A loop proline, its rigid ring next to a lysine and an arginine, marked the site on this target, a putative thioesterase from Actinomycetes. The binder was a nanobody. All structures and verdicts on binding were computed, and none was checked by experiment.

Target sequence: MNDLTGLQAQRDFDVTDADTAAALGSGTVGVLGTPRLLAWLEAATVSALDGRLGDGETSVGTRVDLKHRKPSAVGSTVRCAAEVTGHDGRKLEFRATAHADDGTLLAEAAIHRAIVDESAFA

Starting nanobody: EVQLVESGGGLVQAGGSLRLSCAASGSTSSIVSMGWYRQAPGKQRVVVASISTKGYTAYSNSVKGRFTISRDNAKNTVYLQMNSLKPEDTAVYYCWLILYSFSEYWGQGTQVTVSS

With each chain numbered sequentially rather than by an antibody scheme, that proline was Pro71. The binder's Val32, Ile98 and Phe102 surrounded it, while Tyr100 leaned on target Lys70 and Trp96 on target Val29. In CDR2, Tyr56 and Ala58 covered target Val74. From the framework, Tyr37 hydrogen-bonded to the backbone of target Thr28 and Gly30, and Lys64 formed a salt bridge with target Asp17. Each trial edited the best design so far, called the template.

Trial 1 combined Y56P, I98F and L99F and gave a far poorer predicted binder. Tyr56 had rested on target Val74 and Gly75, and Ile98 on target Val31 and Pro71, which Leu99 only grazed. The variant had no reliable pose. Lost aromatic contact in CDR2 or crowding in CDR3 could have been responsible.

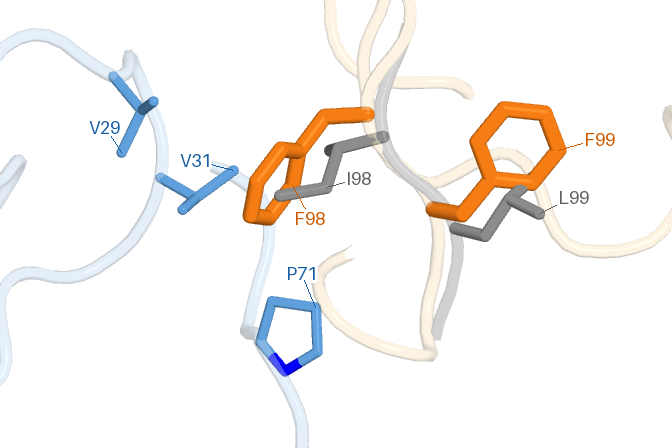
I98F and L99F near target Val29, Val31 and Pro71, with old side chains gray, new ones orange and target residues blue. In every panel, a dashed line is a polar contact in that particular model; a bond that most other predictions lack is treated as absent in the text.

Trial 2, with I98N, L99A and Y100F, was expected to reduce affinity sharply. Asparagine put a polar amide where Ile98 had met nonpolar target surface, a plausible cost. However, Leu99 also shrank and Tyr100 lost its hydroxyl, and no dependable pose emerged to separate these effects.

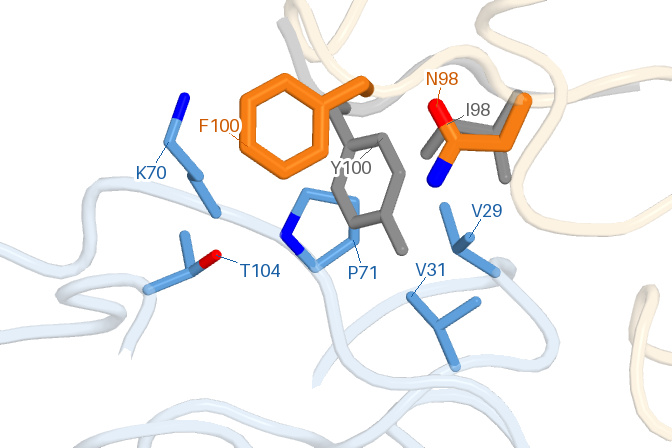
I98N and Y100F, overlaid on the template's pose, near target Val31, Lys70 and Pro71.

In trial 3, S50F, Y56K and T57V made the design inferior by the score. Ser50 had brushed target Gly30, and Thr57 target Val74. The new contacts were uncertain, but phenylalanine may have been too large, or charged lysine a poor substitute for the ring lying on target Val74 and Gly75.

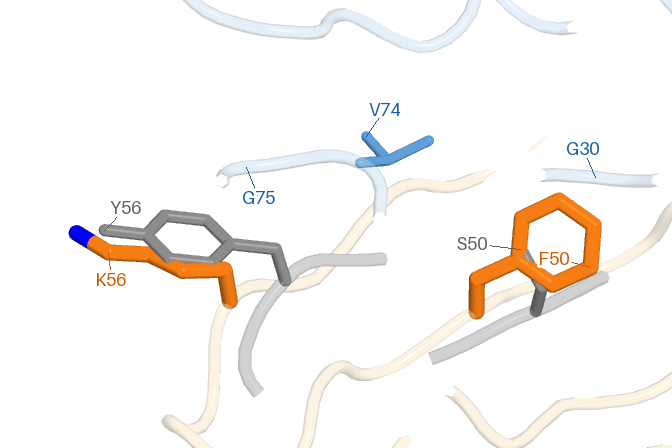
Y56K and S50F with target Gly30, Val74 and Gly75.

Trial 4 made the single edit F102M, and the variant was less likely to bind, by the model. Phe102 had lain along the target from His68 to Pro71, whereas methionine could not be placed with confidence. Both are hydrophobic, so this stretch seemed to prefer a broad, rigid ring to a flexible chain.

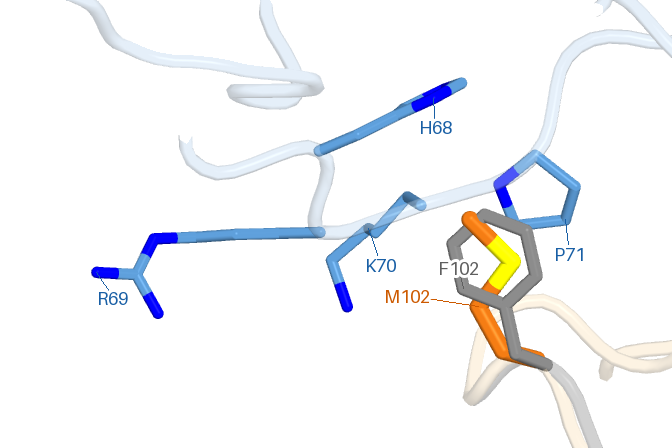
F102M beside target His68, Arg69, Lys70 and Pro71.

T28I, V32A and K54R, in trial 5, were far inferior by the score. The binder's Thr28 had made no lasting contact and Lys54 scarcely reached target Asp101, but Val32 had sat against target Pro71 and Ala73. Trimming that valine was the likeliest cause, though it was not tested alone and the pose was unresolved.

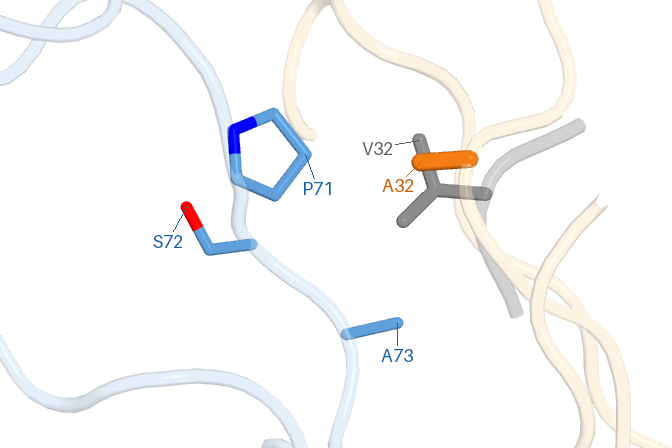
V32A beside target Pro71, Ser72 and Ala73.

Trial 6 tried V32W alone and yielded a much poorer predicted binder. With an indole replacing the compact valine, the nanobody found no convincing position. The space beside target Pro71 and Ala73 probably could not hold so large a group.

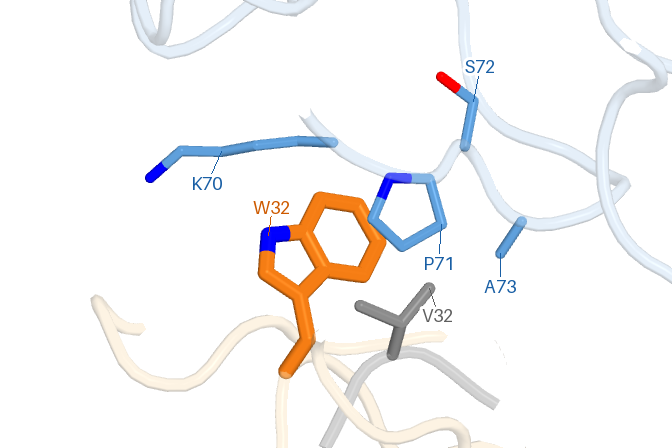
V32W with target Lys70, Pro71, Ser72 and Ala73.

Trial 7 brought S33A, Y100E and F102W, which together were expected to enhance affinity. Where Tyr100 had simply leaned on target Lys70, Glu100 answered its positive charge with a salt bridge. Trp102 kept the contacts from target His68 to Pro71, extended to Val31, and hydrogen-bonded to the backbone of His68 and Arg69. Tryptophan offers a wider face than phenylalanine, plus a ring NH that can donate a hydrogen bond. Ala33 stayed marginal, near target Ala73. Either CDR3 change could have helped, and all three edits entered the template.

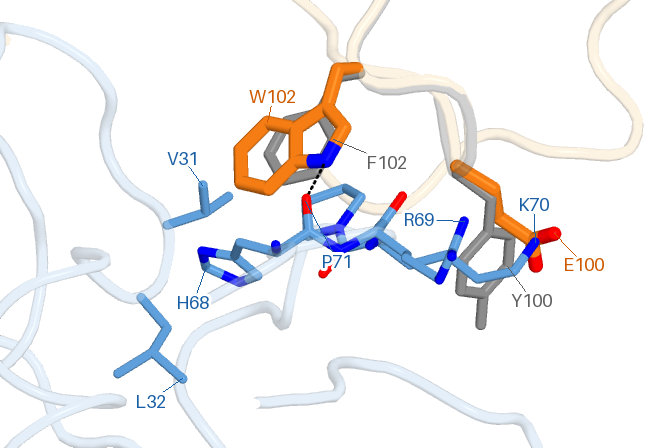
F102W and Y100E with target Val31 and His68 through Pro71.

With W102H in trial 8, the nanobody became much less likely to bind, by the model. Histidine retained an aromatic ring and an NH, yet gave no trustworthy pose. Its smaller, more polar ring presumably could not cover the target from Val31 to Pro71.

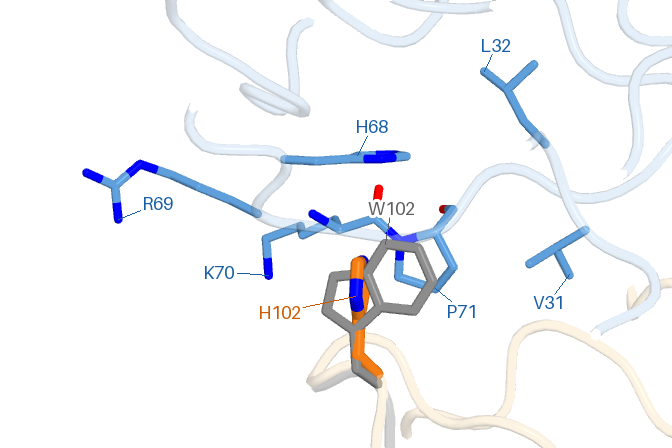
W102H near target Val31, Leu32 and His68 through Pro71.

Trial 9 joined A58L, W96F and E100W, and was markedly inferior by the score. It removed the charge paired with target Lys70, enlarged the alanine against target Val74, and shrank Trp96, which by then only skimmed target Val29 to Val31. The lost salt bridge was one reasonable suspect, but the variant's contacts remained unknown.

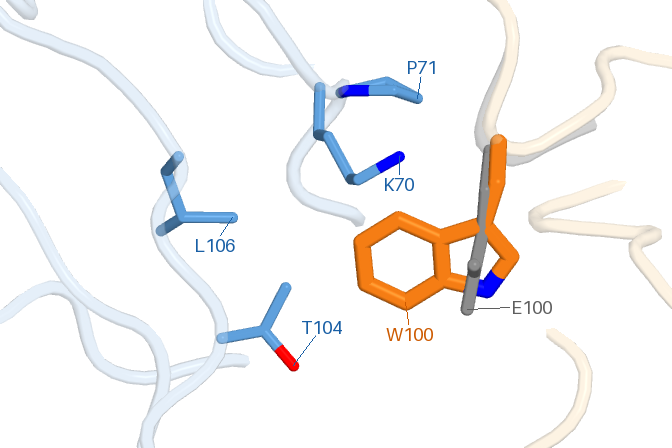
E100W near target Lys70, Pro71, Thr104 and Leu106.

For trial 10, K54R, I98F and W102F were expected to reduce affinity greatly. No firm pose was found. Returning to phenylalanine gave up the indole that had reached target Val31, while a ring at binder position 98 may have crowded the same patch. The conservative swap near target Asp101 seemed less likely to matter.

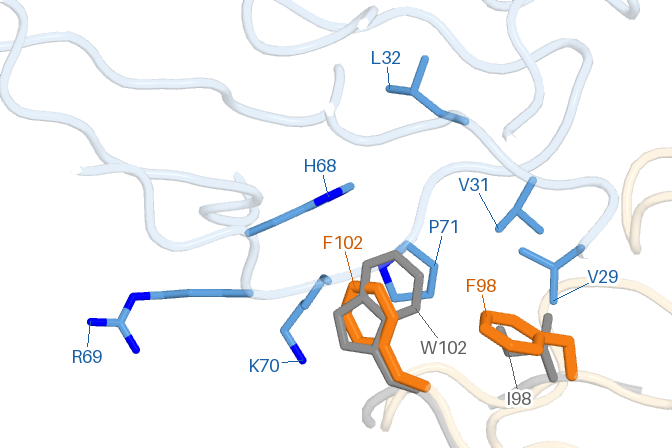
W102F and I98F with target Val29, Val31 and His68 through Pro71.

Trial 11 introduced T53S, T57P and Y59L and produced a better predicted binder. Binder position 53 still lacked a steady partner, while 57 and 59 still only grazed target Val74 and Asp17, respectively. The contacts did not explain the gain, although proline may have stiffened CDR2. This variant became the template.

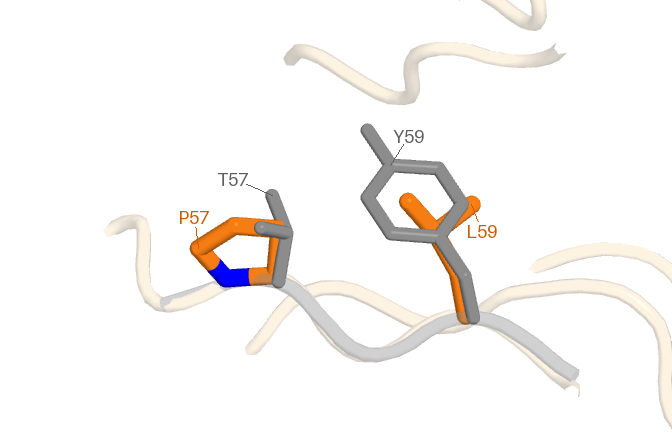
Y59L and T57P, with no target residue close enough to draw.

W102D, in trial 12, left a far poorer predicted binder. Aspartate might seem a match for target Arg69 and Lys70, but the variant could not be placed reliably. Tryptophan had engaged those residues through packing and a backbone bond, a role that a short carboxylate apparently could not fill.

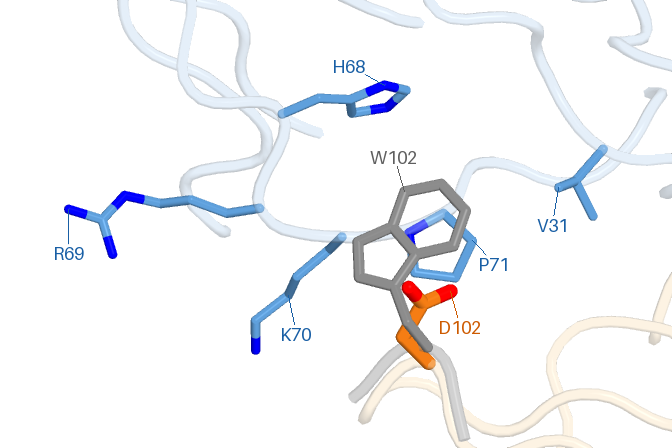
W102D beside target Val31 and His68 through Pro71.

Trial 13 applied Y56F, P57R and I98M, and the result was inferior by the score. Phe56 kept the template's contact with target Gly75, while Arg57 lost the light touch on target Val74. Met98 held target Val31 and Pro71 and added Val29, which the binder's Glu104 now met too. Wider contact was thus no guarantee of improvement, perhaps because flexible residues had replaced the more constrained proline and isoleucine.

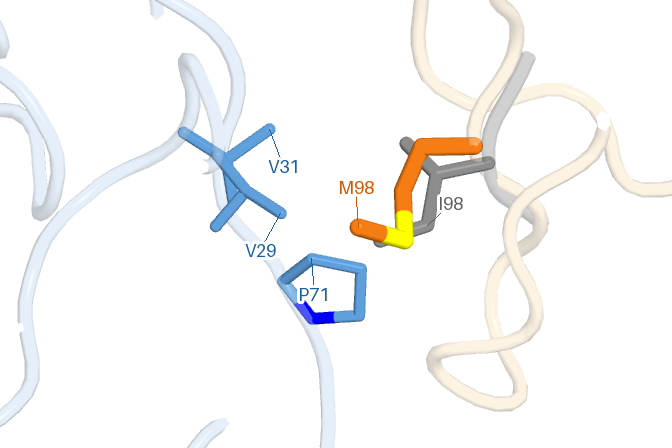
I98M with target Val29, Val31 and Pro71.

In trial 14, L59V was about equal to the template by the score. Leucine and valine both made only glancing contact with target Asp17, so the shorter chain probably had little to lose. The template kept Leu59.

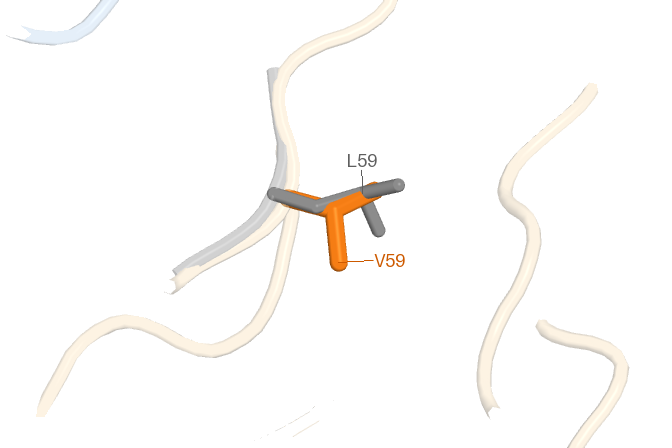
L59V, with no target residue within drawing range.

Trial 15 tested S50T, which made the design more likely to bind, by the model. Threonine brushed target Gly30 just as serine had, so the contacts offered no explanation. Its extra methyl may have filled a small gap or steadied the strand while preserving the hydroxyl. The edit was carried forward.

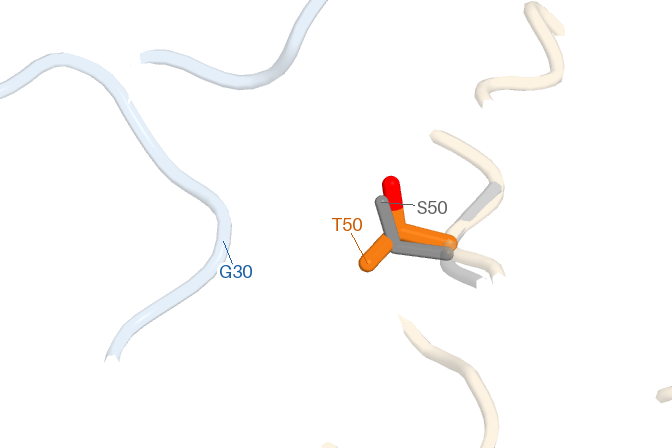
S50T beside target Gly30.

Trial 16 combined A33F, A58M and W102T and was expected to reduce affinity substantially. Small alanines near target Ala73 and Val74 became bulky, and the indole along target His68 to Pro71 gave way to a short polar group. With no credible pose, crowding and lost coverage both remained possible causes.

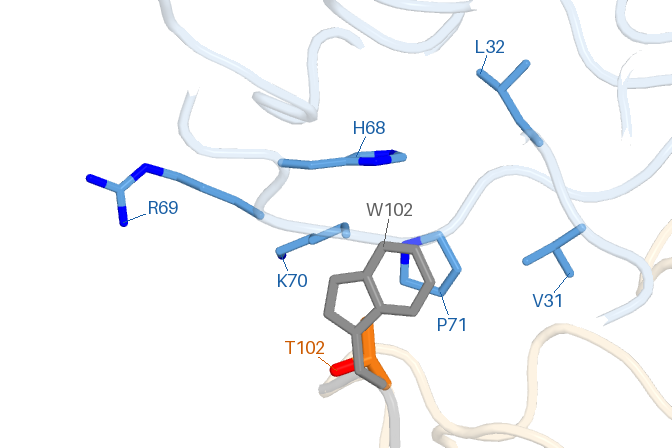
W102T, overlaid on the template's pose, near target Val31, Leu32 and His68 through Pro71.

The best design came from trial 15 and carried S33A, S50T, T53S, T57P, Y59L, Y100E and F102W. It was a far better predicted binder than the start, with a confidently modelled interface.

Final nanobody: EVQLVESGGGLVQAGGSLRLSCAASGSTSSIVAMGWYRQAPGKQRVVVATISSKGYPALSNSVKGRFTISRDNAKNTVYLQMNSLKPEDTAVYYCWLILESWSEYWGQGTQVTVSS

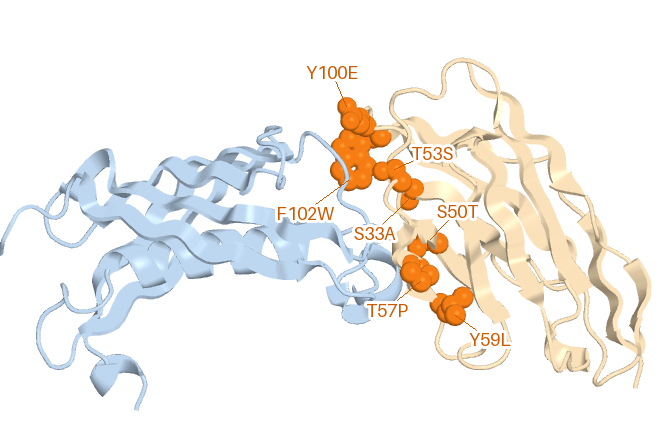
The final complex, with the target pale blue, the binder pale orange and side chains that differ from the start as orange spheres.

The predictions favored a binder with tryptophan at 102, covering target Val31 and His68 to Pro71 and bonding to the backbone, and glutamate at 100, paired with target Lys70. Compact, branched hydrophobics, Val32 and Ile98, flanked target Pro71, while aromatic Tyr56 and small Ala58 covered target Val74. The framework's Tyr37 and Lys64 supplied polar contacts but were never varied. At the binder's margin, the predictions preferred Thr50 and, as a group, Ser53, Pro57 and Leu59. They argued most directly against a smaller or charged residue at 102 and great bulk at 32. Replacing Tyr56 or Ile98, enlarging Ala58 or removing the charge at 100 also looked unfavorable, though each was seen only alongside other edits.